# Mutations in a nanobody modelled against Wolbachia octanoyltransferase

Target, octanoyltransferase from Wolbachia pipientis wMel: MTEWLISNQLIDYNCAVKSMEEKIQQIHNNSADELVWLLQHPPLYTAGISATADDIVEKLFPIYKTGRGGKHTYHGPGQRIIYLMLNLKKRNKCDIKLYIRDLSKWIINVLKQFNILGEFREDRIGIWVNHNGVEKKIAAFGIRLRKWVTYHGIALNVFPDLSHYKGIIPCGLQGYGVTSMEELGVKVPLSELDDILKKEFYKIF

Starting nanobody (VHH): QLQLVESGGGLVQAGGSMRLSCAASRNINDYYMGWHRQAPGKQRELVAKIILQYAAYADSVKGRFTISRDNTKNTVYLQMNSLKVEDTAVYYCAAVYVATRKLYWGQGTQVTVSS

The predicted pose of the binder on its target:
Amino acid sequence: MTEWLISNQLIDYNCAVKSMEEKIQQIHNNSADELVWLLQHPPLYTAGISATADDIVEKLFPIYKTGRGGKHTYHGPGQRIIYLMLNLKKRNKCDIKLYIRDLSKWIINVLKQFNILGEFREDRIGIWVNHNGVEKKIAAFGIRLRKWVTYHGIALNVFPDLSHYKGIIPCGLQGYGVTSMEELGVKVPLSELDDILKKEFYKIF
Amino acid sequence: QLQLVESGGGLVQAGGSMRLSCAASRNINDYYMGWHRQAPGKQRELVAKIILQYAAYADSVKGRFTISRDNTKNTVYLQMNSLKVEDTAVYYCAAVYVATRKLYWGQGTQVTVSS
């Protein structure tokens, strides 16, 4: 059984990471069900393994170093954070590339319910949309595993302050931008998105 | 329902300073708090906004105005320095709940800057 937790308050990044690390140990030991955790963070940047100081344009917010691949990204109010703690060994799907494809399919299906045509790219992890002839990232993936139990997950731009990205060069490179559901003309409350996230999840997972 | 009550407005001489306060009826940690102003004959405009300790400002007030908050009092402040006649407006406190985008307004407080 996969449990769902929705937090309506802003959740501290370090507290969230600690909670996930404790939960995945319980999931590994078969003492807890899998968990999908929907939340928002206060404004912050994370730095992945490939991140360098040259990628910081202006330090507007705290920077947290992470063990994920890739460079910097932004989290903040209006971005739906989707942390997934799934036991891939129990699911008989110990394949990280397959897991990323399933996540991509899930988010693409969710965006389709809002008439947003999202696509994933193998060379640029994330969900991309065409906005006024320009390809822009609408969702970022940051996946980690411990003993085939996943943690971390997806940052989906619903209505964040996109100007906050100006302090970093996101993994979409210079010349590529970010967008949000709101910028694309879709004004949806998080609760409506969350219901659709849950419905579409069970079609794939 | 969140209620917002502004105070601290009034008459001030150009070059002077004034501090506005906005008291919220509940905890404000999960809200973007902000100040907007409306000068006579003009549209209401954002002056400053804050979430937790992270603030942003309109270009016209950068370096002169400071937004801050006191979580123990559920209060947001706007410190206005080096005031100009063009800062004359009704100043409104605003709050946006991060989970729903619900927007709340205070009643406004008049700031008049005389030369």

The site consists mostly of target loops. Leu10, Pro42, Pro43, Phe61, Pro62, Pro77 and Phe159 offer nonpolar surface to the binder's three recognition loops, CDR1 to CDR3, while the target's Asp161 and Glu182 supply negative charge. Numbering runs sequentially along each chain and follows no antibody scheme. None of these binders has been made or assayed, so all structures and binding effects are predictions.

## 1. Positions 32, 49 and 101

Mutating the binder's tyrosine 32 to glutamine, lysine 49 to tyrosine and arginine 101 to valine is predicted to weaken binding. In the starting design, Tyr32 rests against target Pro77, while Lys49 and Arg101 form salt bridges with target Asp161 and Glu182, respectively. The variant cannot be placed reliably on the target. Losing both charge pairs is a plausible cause, although the mutations cannot be judged separately.

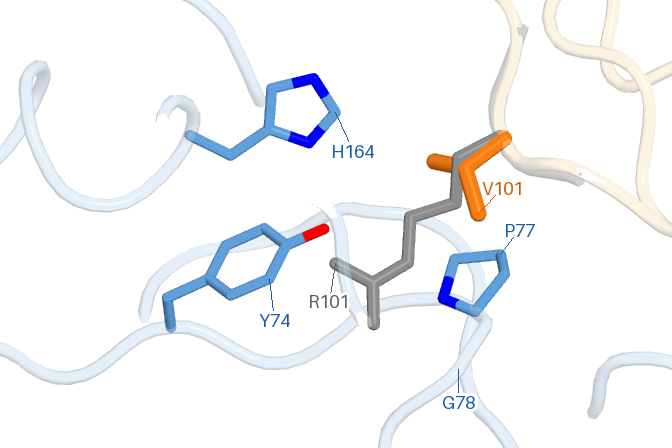
Arginine 101 (gray) to valine (orange), with the old binder laid onto the new pose and target Tyr74, Pro77, Gly78 and His164 in blue. Only one of the repeated predictions is pictured each time, with dashes for its possible hydrogen bonds; some don't hold up in repeat predictions, and the text doesn't count them.

## 2. Position 52

Predicted affinity decreases on changing leucine 52 to asparagine in CDR2. The leucine lies against target Pro42, whereas the variant has no dependable binding geometry. A polar amide probably makes a poorer partner for the nonpolar proline ring.

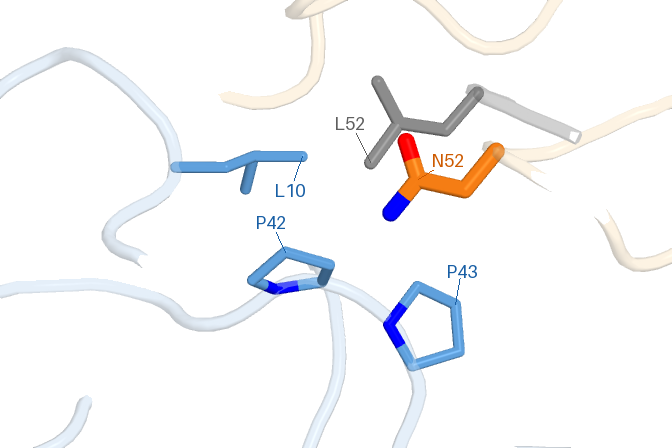
Leucine 52 to asparagine, with target Leu10, Pro42 and Pro43.

## 3. Positions 30, 52 and 101

Together, aspartate 30 to tyrosine, leucine 52 to methionine and arginine 101 to phenylalanine are expected to hurt binding. The binder's Asp30 originally touches target Gln9 and hydrogen-bonds to the backbone of target Leu10. The new contacts are uncertain. Phenylalanine cannot reproduce the salt bridge to target Glu182, but any of the three mutations could contribute.

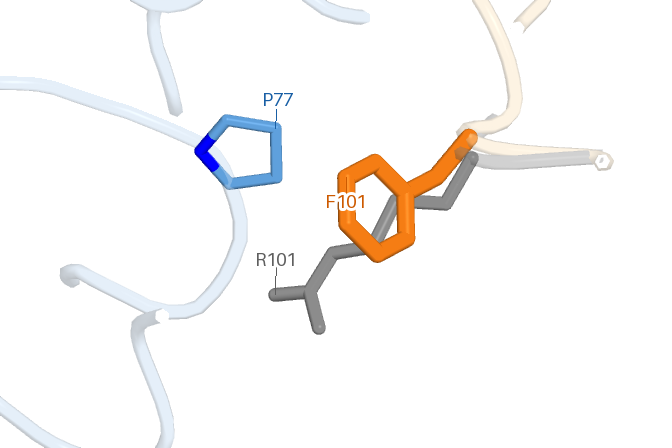
Arginine 101 to phenylalanine, with target Pro77 and the old binder laid onto the new pose.

## 4. Position 30

On its own, aspartate 30 to histidine is predicted to diminish binding, so the starting design remains the running best. The modelled complex is too uncertain to assign contacts. The bulkier ring may fit poorly where the short CDR1 aspartate meets the target backbone.

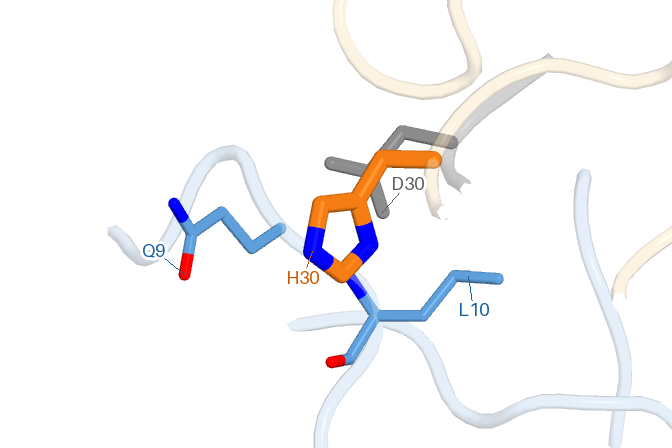
Aspartate 30 to histidine, with target Gln9 and Leu10.

## 5. Positions 56, 99 and 100

With alanine 56 to threonine, alanine 99 to serine and threonine 100 to serine, predicted affinity increases. In CDR2, Thr56 reaches target Phe61, where alanine has no lasting contact. In CDR3, Ser99 turns glancing contacts into a hydrogen bond to the backbone of target Asn8 and a backbone-to-backbone bond with target Leu190. Ser100 only grazes target Pro189.

Elsewhere, binder Lys62 gains a salt bridge with target Glu58 and binder Arg101 meets target Lys187, while binder Ile51 leaves target Pro77. The added packing and polar bonds plausibly explain the gain, though no single mutation can be credited. All three carry forward into the running best.

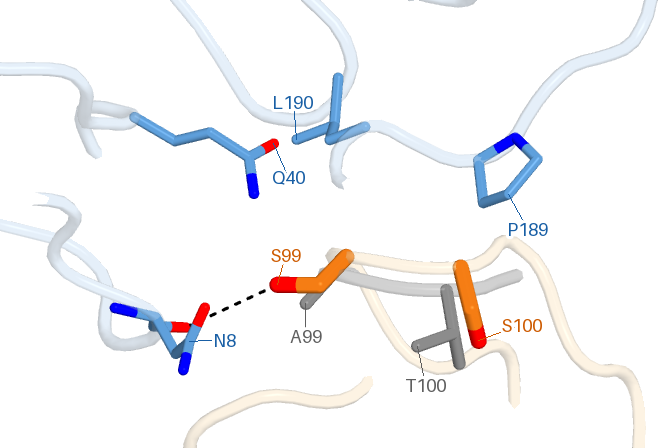
Alanine 99 to serine and threonine 100 to serine, with target Asn8, Gln40, Pro189 and Leu190.

## 6. Position 98

Changing valine 98 to tyrosine is predicted to weaken binding. The CDR3 valine sits against target Pro77 and makes a backbone hydrogen bond with target Gln40. Tyrosine gives up both and leans on target Leu10, which loses its contact with binder Ile51. The large ring appears to rearrange the interface at a cost that new hydrogen bonds from binder Tyr32 and Lys49 do not repay.

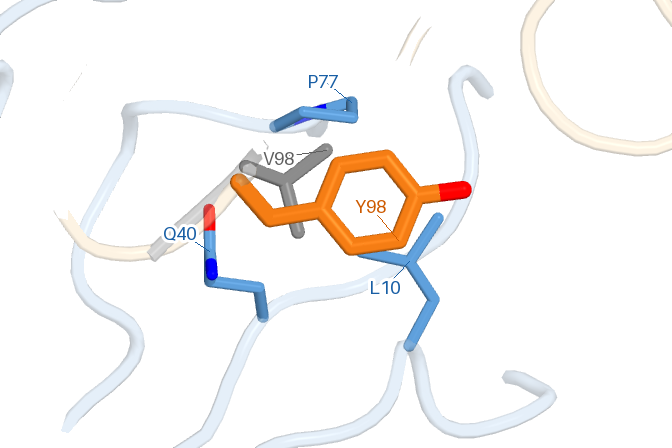
Valine 98 to tyrosine, with target Leu10, Gln40 and Pro77.

## 7. Position 29

Predicted affinity decreases with asparagine 29 to isoleucine. The CDR1 asparagine only brushes target Leu10, and isoleucine finds no stable partner. Farther away, binder Tyr54 loses target Pro43 and Phe61, and binder Val98 loses target Pro77. The effect therefore seems indirect, perhaps through a change in loop shape.

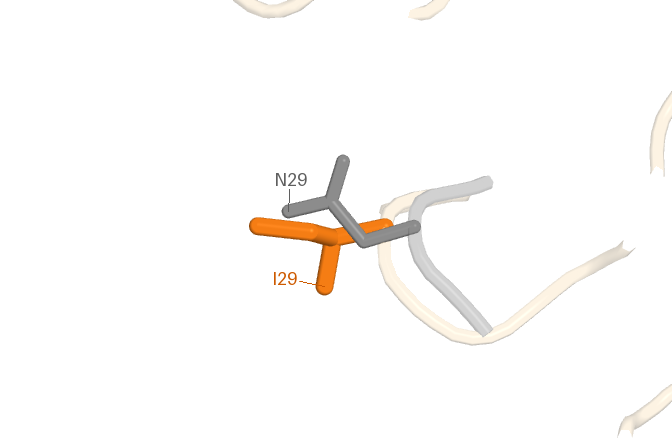
Asparagine 29 to isoleucine, with no target residue near enough to be drawn.

## 8. Positions 32, 49 and 52

Combining tyrosine 32 to serine, lysine 49 to tyrosine and leucine 52 to isoleucine is expected to hurt binding severely. No trustworthy complex emerges. The variant removes the ring beside target Pro77 and the charge paired with target Asp161, and reshapes the side chain on target Pro42. These costs may add up, but their shares are unknown.

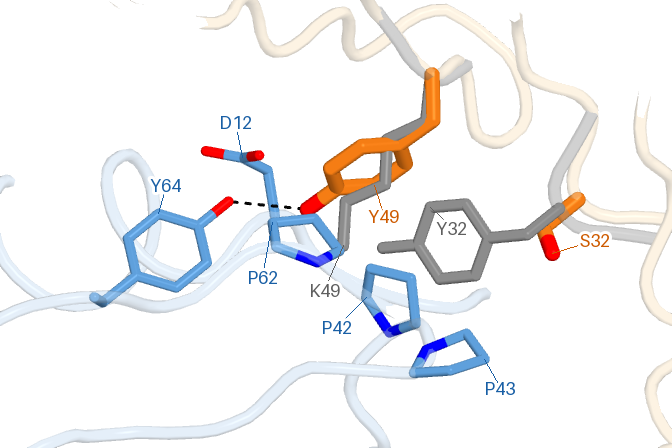
Lysine 49 to tyrosine and tyrosine 32 to serine, with the old binder laid onto the new pose and target Asp12, Pro42, Pro43, Pro62 and Tyr64.

## 9. Position 97

Mutating tyrosine 97 to aspartate is predicted to boost binding, and this variant becomes the running best. Direct contacts do not explain the gain, since the CDR3 tyrosine merely skims target Asn8 and aspartate has no persistent target contact. Elsewhere, binder Ile51 regains target Pro77, binder Leu52 reaches target Leu10, and binder Ser99 hydrogen-bonds to target Gln40. The smaller residue may let the loops settle closer.

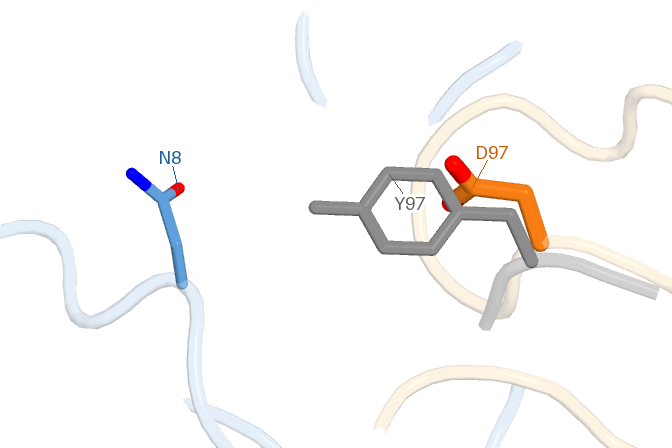
Tyrosine 97 to aspartate, with target Asn8.

## 10. Positions 54, 98 and 101

With tyrosine 54 to tryptophan, valine 98 to proline and arginine 101 to tyrosine, predicted affinity decreases sharply. In the running best, Tyr54 covers target Pro42, Pro43, Phe61 and Pro62, while Arg101 lies along target Phe159, Lys187 and Val188 and pairs with Glu182. The variant's placement is unresolved, and each mutation is suspect: tryptophan adds bulk, proline constrains the backbone and removes its amide hydrogen, and tyrosine lacks the positive charge.

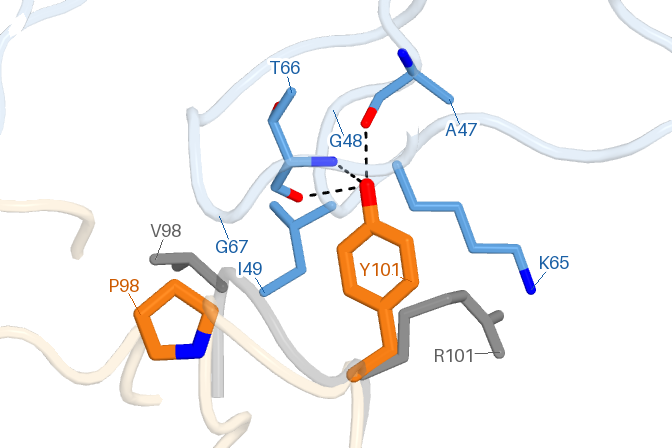
Arginine 101 to tyrosine and valine 98 to proline, with the old binder laid onto the new pose and target Ala47, Gly48, Ile49, Lys65, Thr66 and Gly67.

## 11. Position 30

Aspartate 30 to asparagine is predicted to strengthen binding and joins the running best. By this stage the binder's Asp30 makes only marginal contact with target Asn8, Gln9 and Leu10, whereas Asn30 hydrogen-bonds to the Asn8 backbone. Asparagine is similar in size but neutral and able to donate a hydrogen bond, which likely suits this stretch of backbone.

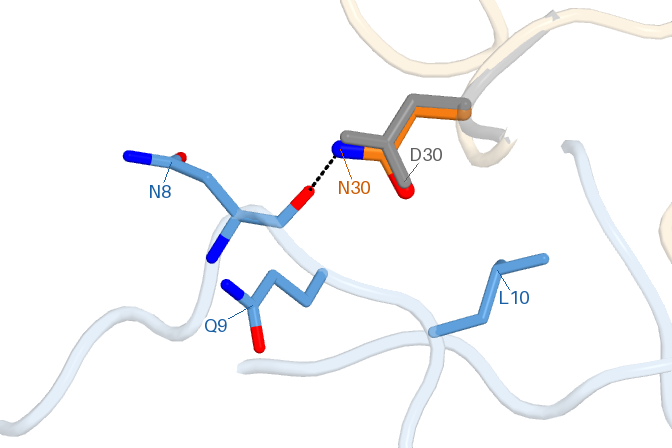
Aspartate 30 to asparagine, with target Asn8, Gln9 and Leu10.

## 12. Positions 30, 52 and 100

Asparagine 30 to aspartate, leucine 52 to alanine and serine 100 to threonine are together predicted to diminish binding greatly. The variant adopts no convincing orientation. It undoes the favorable mutation at position 30, and alanine is probably too short to replace leucine against target Leu10 and Pro42. The part played by position 100 is unclear.

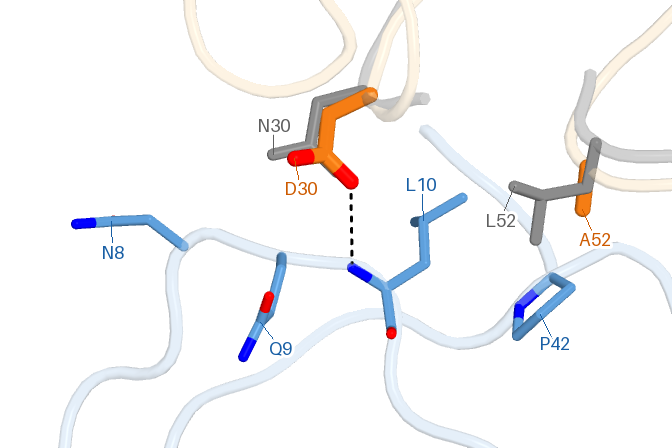
Asparagine 30 to aspartate and leucine 52 to alanine, with target Asn8, Gln9, Leu10 and Pro42.

## 13. Position 32

Changing tyrosine 32 to methionine produces a large decrease in predicted affinity. The CDR1 tyrosine rests on target Pro77, which methionine scarcely reaches, and binder Ile51 also loses that proline. New contacts with target Gln9 and His164 do not compensate. Aromatic rings stack well on proline, and a flexible chain is probably a poor substitute.

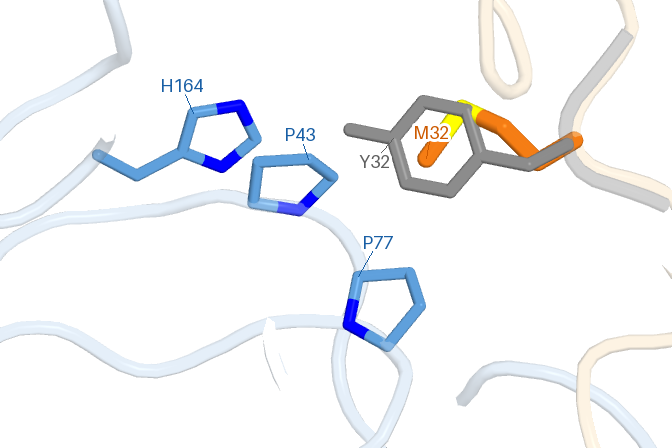
Tyrosine 32 to methionine, with target Pro43, Pro77 and His164.

## 14. Position 30

Mutating asparagine 30 to proline is expected to hurt binding, leaving the running best unchanged. The hydrogen bond to target Asn8 disappears, as does the one between binder Ser99 and target Gln40, although binder Tyr32 and Lys49 gain contacts with target His164. Proline's rigidity and lack of a hydrogen-bond donor may both matter.

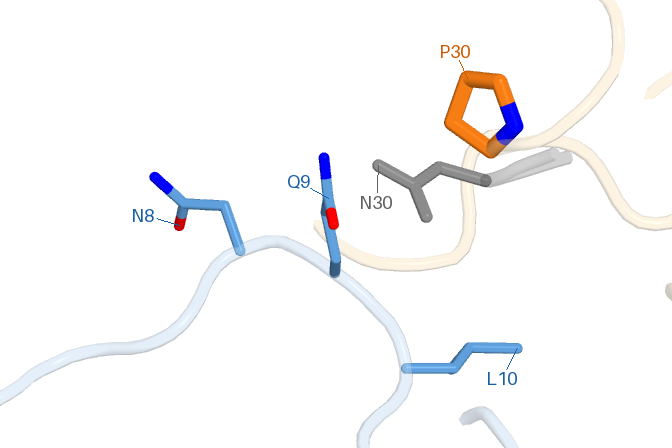
Asparagine 30 to proline, with target Asn8, Gln9 and Leu10.

## The resulting design and what the predictions favor

Variant 11 is the best overall, with predicted affinity far above that of the starting design and an interface modelled with moderate confidence. It carries aspartate 30 to asparagine, alanine 56 to threonine, tyrosine 97 to aspartate, alanine 99 to serine and threonine 100 to serine.

Final nanobody: QLQLVESGGGLVQAGGSMRLSCAASRNINNYYMGWHRQAPGKQRELVAKIILQYATYADSVKGRFTISRDNTKNTVYLQMNSLKVEDTAVYYCAAVDVSSRKLYWGQGTQVTVSS

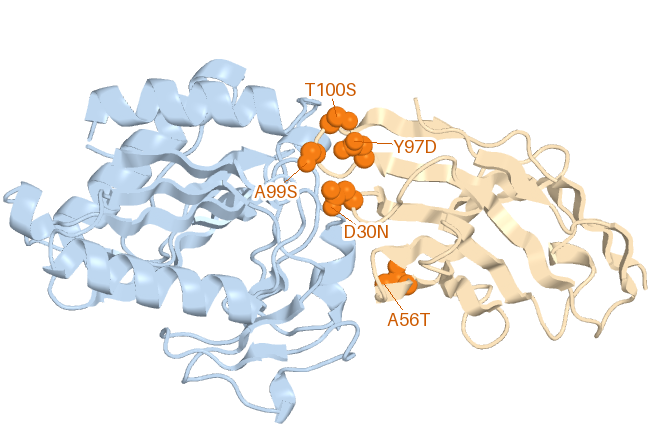
The final complex, with the target in pale blue, the binder in pale orange and the mutated side chains as orange spheres.

The predictions favor a binder that covers the target's proline-rich surface with well-fitted aromatic and aliphatic side chains: tyrosine at 32 and 54, isoleucine at 51, leucine at 52 and a compact valine at 98. Single mutations support the choices at 32, 52 and 98. Positive charges at binder positions 49 and 101 complement target Asp161 and Glu182, although their value is inferred only from contacts and combined mutations.

Around this core, the predictions favor small polar residues: asparagine at 30 to bond with the target backbone, aspartate over tyrosine at 97 and, as a group, Thr56, Ser99 and Ser100. They argue against histidine or proline at 30, isoleucine at 29, a polar residue at 52, a bulky ring at 98 and, most clearly among the single mutations, giving up the aromatic ring at 32.